The target, an OmpA-like domain-containing protein from Pseudomonas: MRLDSLSLFGTGSARLKPGSTKVLVNALVGIKAQPGWLIVIAGHTDATGDAGHNVQLSRARAAAVHEWMRHMGDIPDSCFAVQGFGASQPVASNDTEAGRAANRRVDIRLVPEVGACVLPTPGPDVQPPVAFRDIHVLREGASHGNSGLSVAER

The starting design, a 64-residue minibinder: QTERDALYEFFSRAMLGFRGLTFHDDGTVTLTYSTDGEEWDEEDWSFTELIRVRDRLLAFRRRR

Modelled complex:
């Protein structure tokens, strides 16, 4: 599966842009979290600019897609691998703008890997209303750490 | 309305950096979020599109 970076990011950015949600939902529902399989998210750039920066940018873009899918799909981290290749794996010529646009992408692949994707055992959750309702009430006062700031620094 | 509350509840739990849903009289909904915790983005959706997305994600999460 190949996602066009123009649909997801601004130029030189790893920040998911407005409108990316539709692209990402369609990608997410087209994959499957399965024990023994990795969802490999690989970022790529065109050959313009600094090669070292391009590796970092491509990795950051793959990481942004990974984090979005982990949350929206409620998928464990053990199901994912994140890679950034910069410009080292082109799929088209870097001598034309059309080729460069094709190289600016995020690829998503399922790869067999023993021990990958440790999924929690699902309970009988068709009707989990009472426990959920109690959790809702408790959540009003159950913030932890820096009182709802709850950023990555925790 | 109950459907608006259900949409808010779903996206507030599921979406990284969720900030809000604003429902407009013309049937559009503005989704506000921040992926980096510093700058906020907005996306405009039709109400019907947003319901469809929520339903697709609920079905996916049940089968994942």
């Amino acid at each position: 599966m190949r996602l066009d970076s123009l649909s997801l990011f601004g130029t030189g950015s790893a920040r998911l842009k407005p409108g990316s949600t539709k692209v990402l939902v369609n990608a997410l529902v087209g994959i499957k979290a399965q024990p023994g399989w990795l969802i490999v998210i690989a970022g790529h750039t065109d050959a313009t600019g600094d090669a070292g920066h391009n590796v970092q940018l491509s990795r950051a873009r793959a990481a942004a897609v990974h984090e979005w899918m982990r949350h929206m799909g409620d998928i464990p981290d053990s199901c994912f691998a994140v890679q950034g290749f910069g410009a080292s794996q082109p799929v088209a010529s870097n001598d034309t703008e059309a080729g460069r646009a094709a190289n600016r992408r995020v690829d998503i692949r399922l790869v067999p890997e023993v021990g990958a994707c440790v999924l929690p055992t699902p309970g009988p959750d068709v009707q989990p209303p009472v426990a959920f309702r109690d959790i809702h009430v408790l959540r009003e006062g159950a913030s932890h750490g820096n009182s709802g700031l709850s950023v990555a620094e925790r | 309305q109950t459907e608006r509350d259900a949409l808010y509840e779903f996206f507030s739990r599921a979406m990284l950096g969720f900030r809000g849903l604003t429902f407009h009289d013309d049937g559009t909904v503005t989704l506000t979020y921040s992926t980096d915790g510093e700058e906020w983005d907005e996306e405009d959706w039709s109400f019907t599109e947003l319901i469809r997305v929520r339903d697709r994600l609920l079905a996916f999460r049940r089968r994942r």

The starting site ran from the target's Arg15 loop along the helix bearing Thr21 to Val29, and took in the neighbouring stretch from His71 to Ile75. Acidic binder residues met target Arg15 and Lys22, while the binder's second helix covered a hydrophobic patch around target Val25, Leu28 and Val29. Nothing here was measured: the structures were predicted, and every effect on binding was a computational judgement of the modelled interface.

## Mutant 1: binder Leu16 and Arg56

With proline in place of Leu16 and valine in place of Arg56, computed binding went down relative to the starting design. Leu16 had rested against target His71, and Arg56 had hydrogen-bonded to target Asn26 while lying over Val29. Valine cannot make that bond and proline restricts a loop's backbone, so either could have hurt, but the mutant could not be placed reliably.

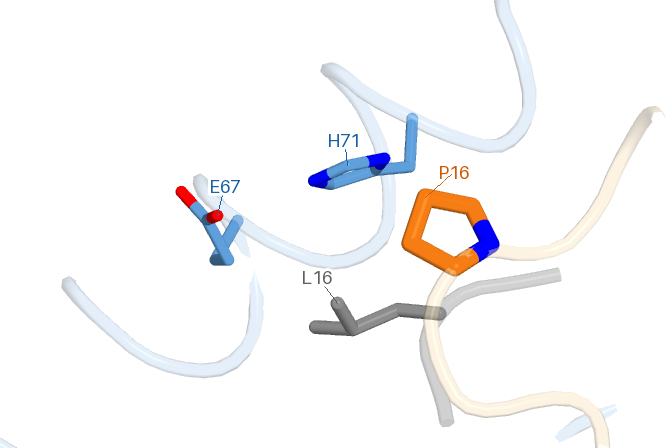
Proline (orange) in place of Leu16 (gray), overlaid on the earlier pose, with target Glu67 and His71 (blue). Throughout, dashed lines are the polar contacts of just the one model drawn; the description keeps to bonds found in a majority of the models.

## Mutant 2: binder Leu16, Phe60 and Arg61

Asparagine in place of Leu16, methionine in place of Phe60 and tyrosine in place of Arg61 made the modelled interaction much weaker. Phe60 had sat among target Leu28, Val29, Gly73 and Ile75, and Arg61 had hydrogen-bonded to the backbone of target His71 and Met72. No dependable pose emerged, but giving up a rigid ring and a good hydrogen-bond donor together plausibly loosened this end of the helix.

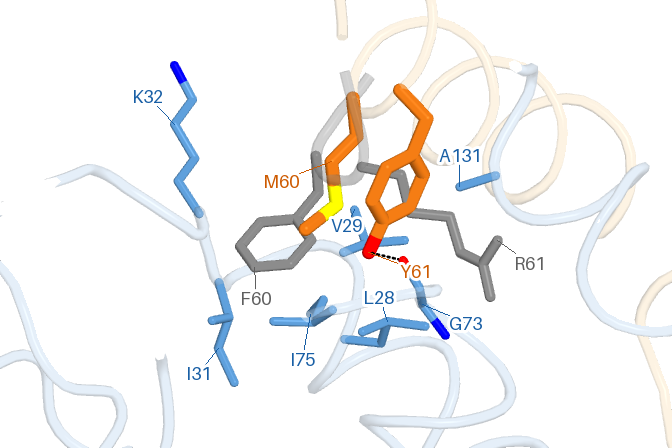
Tyrosine in place of Arg61 and methionine in place of Phe60, with target Leu28, Val29, Gly73 and Ile75.

## Mutant 3: binder Asp36 and Phe60

Glycine went in place of Asp36 and glutamate in place of Phe60, and computed binding fell sharply. The pose was uncertain, leaving only the old contacts to reason from. Glycine could not keep Asp36's salt bridge to target Arg15, and a carboxylate would probably be costly to bury in the hydrophobic patch that Phe60 had occupied.

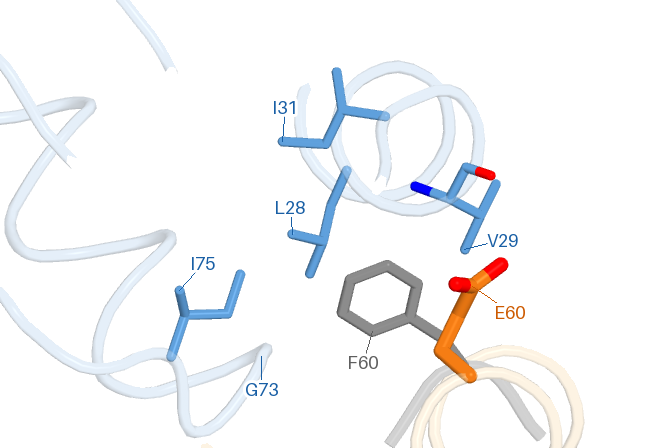
Glutamate in place of Phe60, overlaid on the earlier pose, with target Leu28, Val29 and Ile75.

## Mutant 4: binder Met15, Glu43 and Arg64

This mutant carried valine in place of Met15, serine in place of Glu43 and glycine in place of Arg64, and its modelled interaction was far weaker. Met15 had touched target Met72, Glu43 had hydrogen-bonded to the target backbone from Gly19 to Thr21, and Arg64 had paired with target Asp74. The shorter residues presumably fell short of those partners, although the model settled on no clear arrangement.

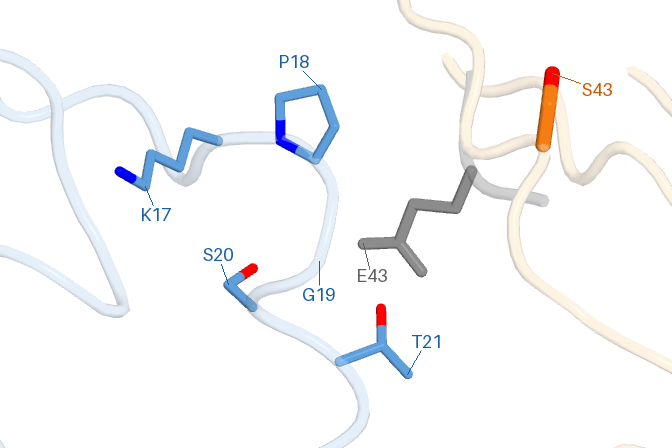
Serine in place of Glu43, overlaid on the earlier pose, with target Lys17 through Thr21.

## Mutant 5: binder Thr35 and Glu39

With glutamine in place of Thr35 and threonine in place of Glu39, computed binding went up greatly, and this mutant replaced the start as the running best. Thr35 had only grazed target Arg15 and Leu16, whereas the longer glutamine lay against both and hydrogen-bonded to the backbone of that leucine. Position 39 traded its salt bridge with target Arg15 for a hydrogen bond.

The pose also shifted, bringing binder Phe11 onto target Met72 and easing binder Glu43 away from target Gly19. Glutamine's reach was an attractive explanation, but neither replacement was tested alone.

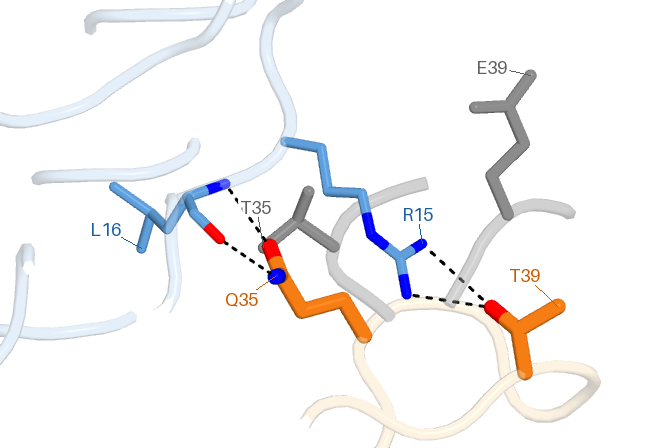
Glutamine in place of Thr35 and threonine in place of Glu39, with target Arg15 and Leu16.

## Mutant 6: binder Glu9, His24 and Val53

Aspartate in place of Glu9, tyrosine in place of His24 and alanine in place of Val53 made the modelled interaction stronger, and all three were carried into the new running best. Neither Glu9 nor His24 had held a consistent contact. Now Asp9 formed a salt bridge with target Arg133, and the larger ring of Tyr24 lay against target Leu138 and His144.

As the binder shifted, its Tyr8 gained contact with target Arg133 and Asp134, including a hydrogen bond to the latter's backbone. Ala53 largely let go of target Val25, so the added grip on the target's C-terminal region may have outweighed a small loss there.

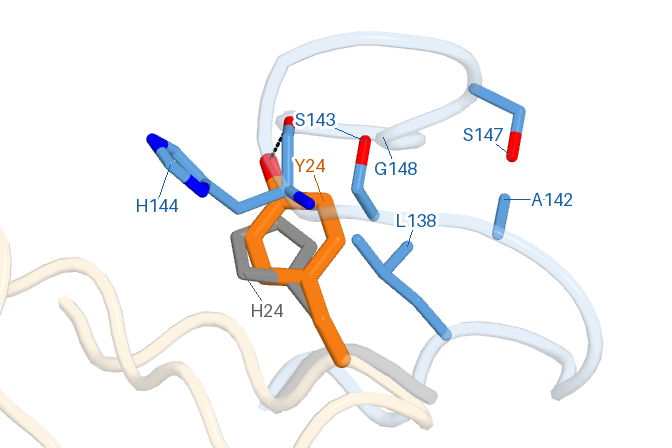
Tyrosine in place of His24, with the old binder overlaid on the new pose, and target Leu138 and His144.

## Mutant 7: binder Tyr8 and Phe11

Lysine in place of Tyr8 and leucine in place of Phe11 sent computed binding steeply down. Tyr8 had lain along target Arg133 to Ile135, and Phe11 against target Met72. Neither new residue found a lasting partner and the binder adopted a different pose, suggesting that one or both rings had helped to seat its first helix.

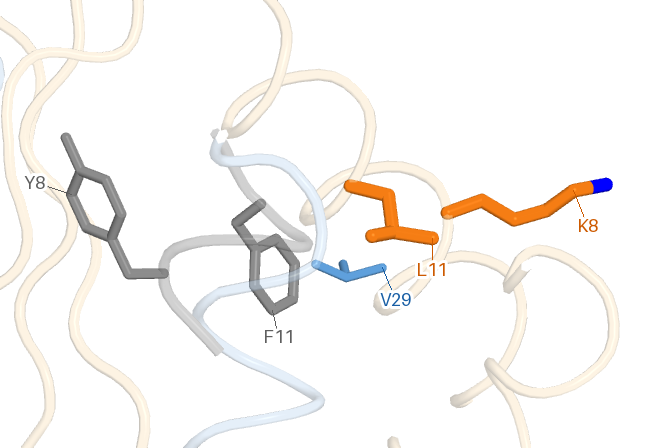
Lysine in place of Tyr8 and leucine in place of Phe11, with the old binder overlaid on the new pose, and target Val29.

## Mutant 8: binder Glu42, Asp44 and Arg54

Arginine in place of Glu42, glutamate in place of Asp44 and valine in place of Arg54 left computed binding about level, and they were not kept. Val54 picked up target Phe132, Glu44 lacked the aspartate's hydrogen bond to target His144, and position 42 stayed peripheral. In the shifted pose, binder Tyr8 exchanged target Arg133 and Asp134 for Ala142. The gains and losses may simply have cancelled.

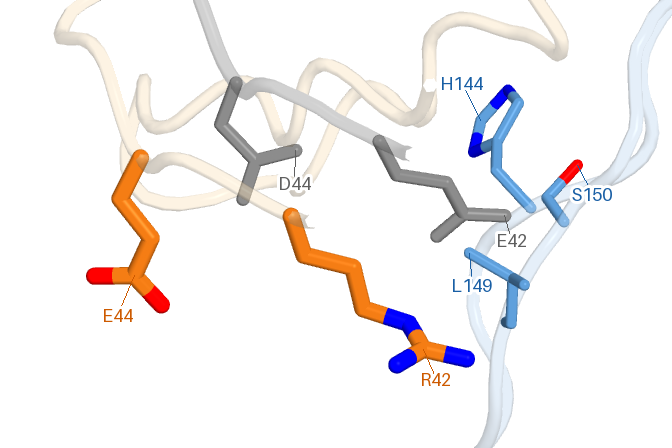
Glutamate in place of Asp44 and arginine in place of Glu42, with target His144, Leu149 and Ser150.

## Mutant 9: binder Arg13, Asp41 and Glu43

With glutamate in place of both Arg13 and Asp41, and tyrosine in place of Glu43, the modelled interaction got much weaker. The binder docked differently: position 41 lost its salt bridge to target Arg15, Tyr43 lay on target Val29 and Gly30, and the Glu13 backbone bonded to target Lys22. Glu43 had sat at the start of a target helix, where exposed backbone amides welcome a carboxylate, and tyrosine was probably a poor substitute.

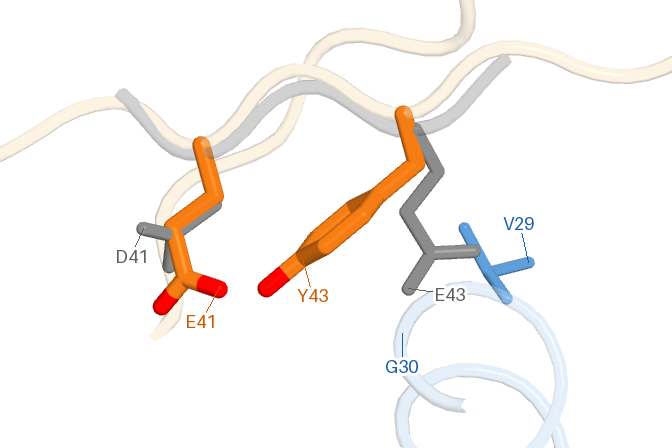
Tyrosine in place of Glu43 and glutamate in place of Asp41, with the old binder overlaid on the new pose, and target Val29 and Gly30.

## Mutant 10: binder Tyr8, Met15 and Leu16

Alanine in place of Tyr8, phenylalanine in place of Met15 and isoleucine in place of Leu16 lowered computed binding. Ala8 reached only target Ile135, while Ile16 kept the leucine's partners and Phe15 touched target Thr21 as well as Met72. Binder Asp9 lost its salt bridge, and binder Phe11 and Ala14 lost their hold on target Met72. Either the missing ring at 8 or the extra bulk at 15 could have unsettled the first helix.

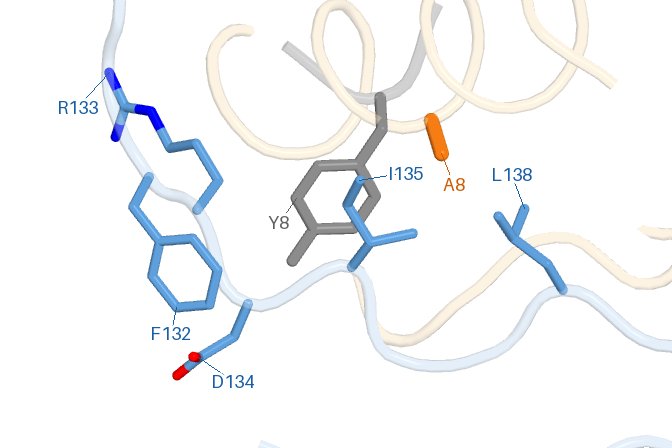
Alanine in place of Tyr8, with target Phe132 through Ile135 and Leu138.

## Mutant 11: binder Tyr8, Tyr24 and Trp45

Here glutamate stood in place of Tyr8, leucine in place of Tyr24 and tyrosine in place of Trp45, and computed binding dropped a long way. The original tyrosines had engaged the target's C-terminal region, and Trp45 had covered target Thr21 and Lys22. Reduced aromatic surface was a likely cause, but without a trustworthy pose the new contacts could not be read.

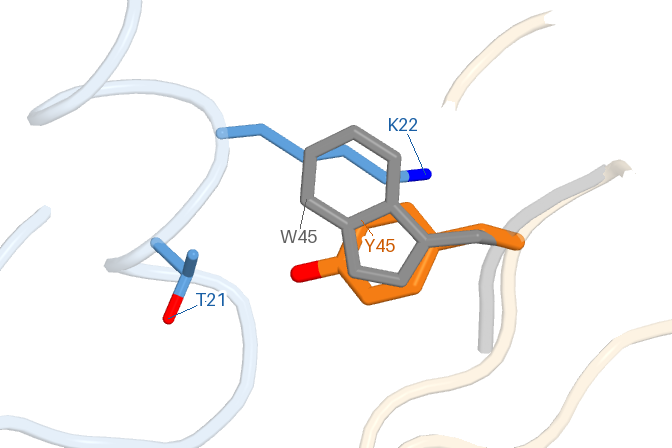
Tyrosine in place of Trp45, overlaid on the earlier pose, with target Thr21 and Lys22.

## Mutant 12: binder Asp26 and Glu43

Asparagine in place of Asp26 and lysine in place of Glu43 greatly weakened the modelled interaction. Both acids had hydrogen-bonded to the target backbone, Asp26 at His144 and Glu43 at Gly19 and Thr21. The mutant's placement was doubtful, but lysine's charged amine cannot accept such bonds and would be expected to sit badly at the positive end of a helix.

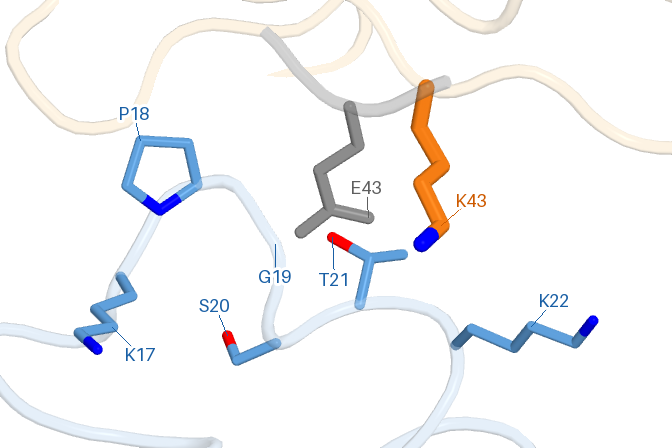
Lysine in place of Glu43, with target Lys17 through Lys22.

## Mutant 13: binder Ala6, Thr32 and Glu42

With arginine in place of both Ala6 and Glu42, and isoleucine in place of Thr32, computed binding was essentially unchanged, and mutant 6 remained the running best. Position 6 still had no regular partner, Ile32 only brushed target Leu149 and Glu153, and Arg42 formed a salt bridge with that glutamate. Ion pairs at the rim of an interface compete with water, which may be why no benefit showed.

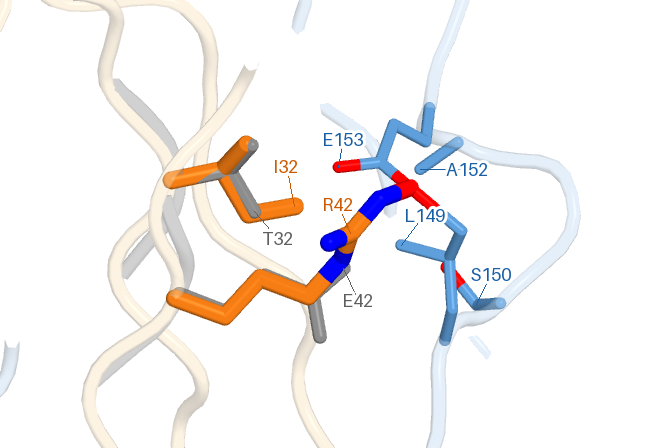
Arginine in place of Glu42 and isoleucine in place of Thr32, with target Leu149 and Glu153.

## Mutant 14: binder Arg4, Tyr8 and Leu57

Leucine in place of Arg4, tryptophan in place of Tyr8 and methionine in place of Leu57 made the modelled interaction far weaker. Position 4 lost target Val137, and Trp8 kept only target Ile135, without the tyrosine's hydrogen bond. Yet Met57 added target Leu28, and binder Ala14 and Phe60 also gained contacts. A looser first helix may have mattered, but the contacts did not fully explain so large a drop.

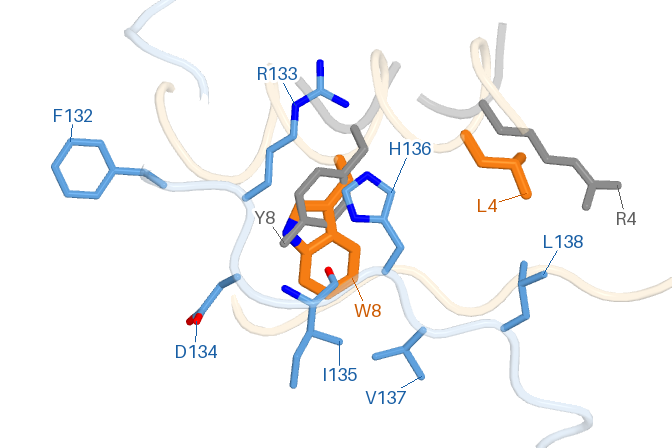
Tryptophan in place of Tyr8 and leucine in place of Arg4, with target Phe132 through Leu138.

## Mutant 15: binder Met15, Gln35 and Glu43

Leucine went in place of Met15, lysine in place of Gln35 and glutamine in place of Glu43, and computed binding went down heavily. No convincing pose was found. In the old one, Lys35 would have put a positive charge beside target Arg15, and Gln43 would have offered the target helix glutamate's shape without its charge. Either could have contributed, as could altered contact with target Met72.

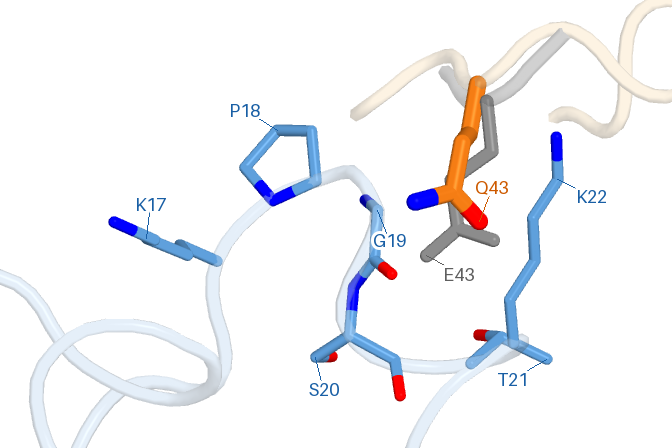
Glutamine in place of Glu43, overlaid on the earlier pose, with target Lys17 through Lys22.

## Mutant 16: binder Tyr24 and Phe60

With arginine in place of both Tyr24 and Phe60, the modelled interaction got weaker. Arg60 kept the ring's neighbours and added hydrogen bonds to the backbone of target Ile31 and Gly73. Arg24, however, lost target Leu138 and His144, and in the shifted pose binder Tyr8 left target Asp134 and Ile135. That pattern pointed toward position 24 without isolating it.

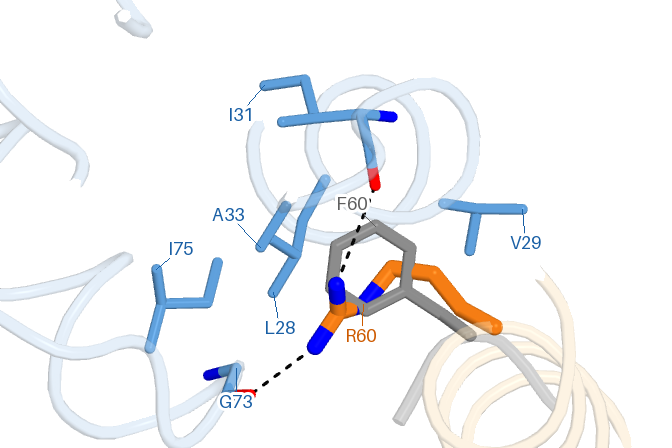
Arginine in place of Phe60, with the old binder overlaid on the new pose, and target Leu28, Val29, Ile31, Gly73 and Ile75.

## Mutant 17: binder Asp26 and Glu43

Arginine in place of both Asp26 and Glu43 drove computed binding far down. As in mutant 12, both carboxylates that had bonded to the target backbone at these positions were gone, and the pose was unresolved. Arginine donates hydrogen bonds where the target seemed to need acceptors.

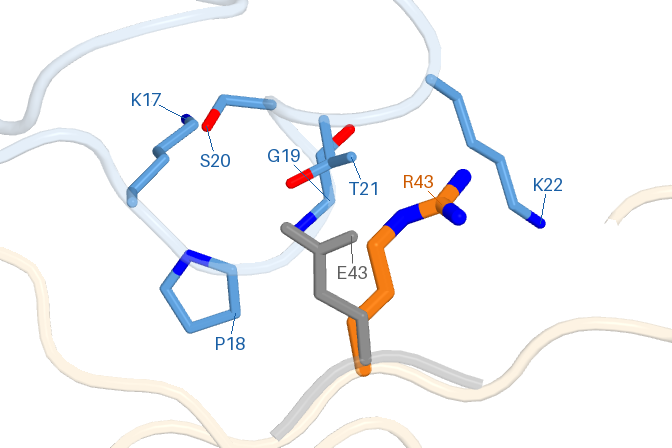
Arginine in place of Glu43, overlaid on the earlier pose, with target Lys17 through Lys22.

## The overall best and what the target wanted

Mutant 6 was the overall best, with a confidently modelled interface and far stronger predicted binding than the start. It carried Gln35 and Thr39 from mutant 5, together with Asp9, Tyr24 and Ala53.

Its sequence: QTERDALYDFFSRAMLGFRGLTFYDDGTVTLTYSQDGETWDEEDWSFTELIRARDRLLAFRRRR

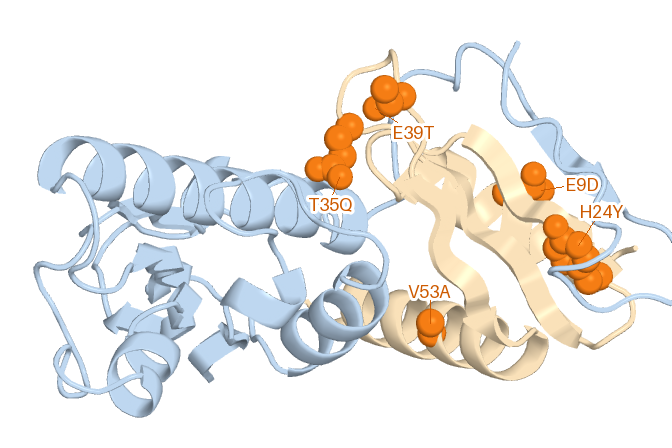
The final complex, with the target pale blue, the binder pale orange and the side chains that differ from the start as orange spheres.

Every mutant combined replacements, so preferences at single positions remained inferences. Around target Arg15, the predictions favored polar and acidic binder residues: Gln35 reaching the target backbone, Thr39 hydrogen-bonding, and Asp36 and Asp41 supplying charge. At the start of the adjoining target helix they favored glutamate at binder position 43, since every mutant that replaced it had much weaker computed binding.

Across the target surface from Thr21 to Val29 and around Met72, they favored large hydrophobic side chains, namely binder Phe11, Met15, Trp45, Leu57 and Phe60, while a small residue sufficed at 53. Along target Arg133 to His144, where binder Leu21 and Phe23 paired backbone to backbone with the target, they favored tyrosines at binder positions 8 and 24, with aspartates at 9 and 26.

The predictions argued against a neutral or positive residue at binder position 43, a carboxylate at 60, a positive charge at 35, and exchanging either of those tyrosines, even for tryptophan at 8. Overall they favored a binder that met the target's exposed backbone and basic side chains with hydrogen-bond acceptors, and covered its hydrophobic patches with well-fitted rings.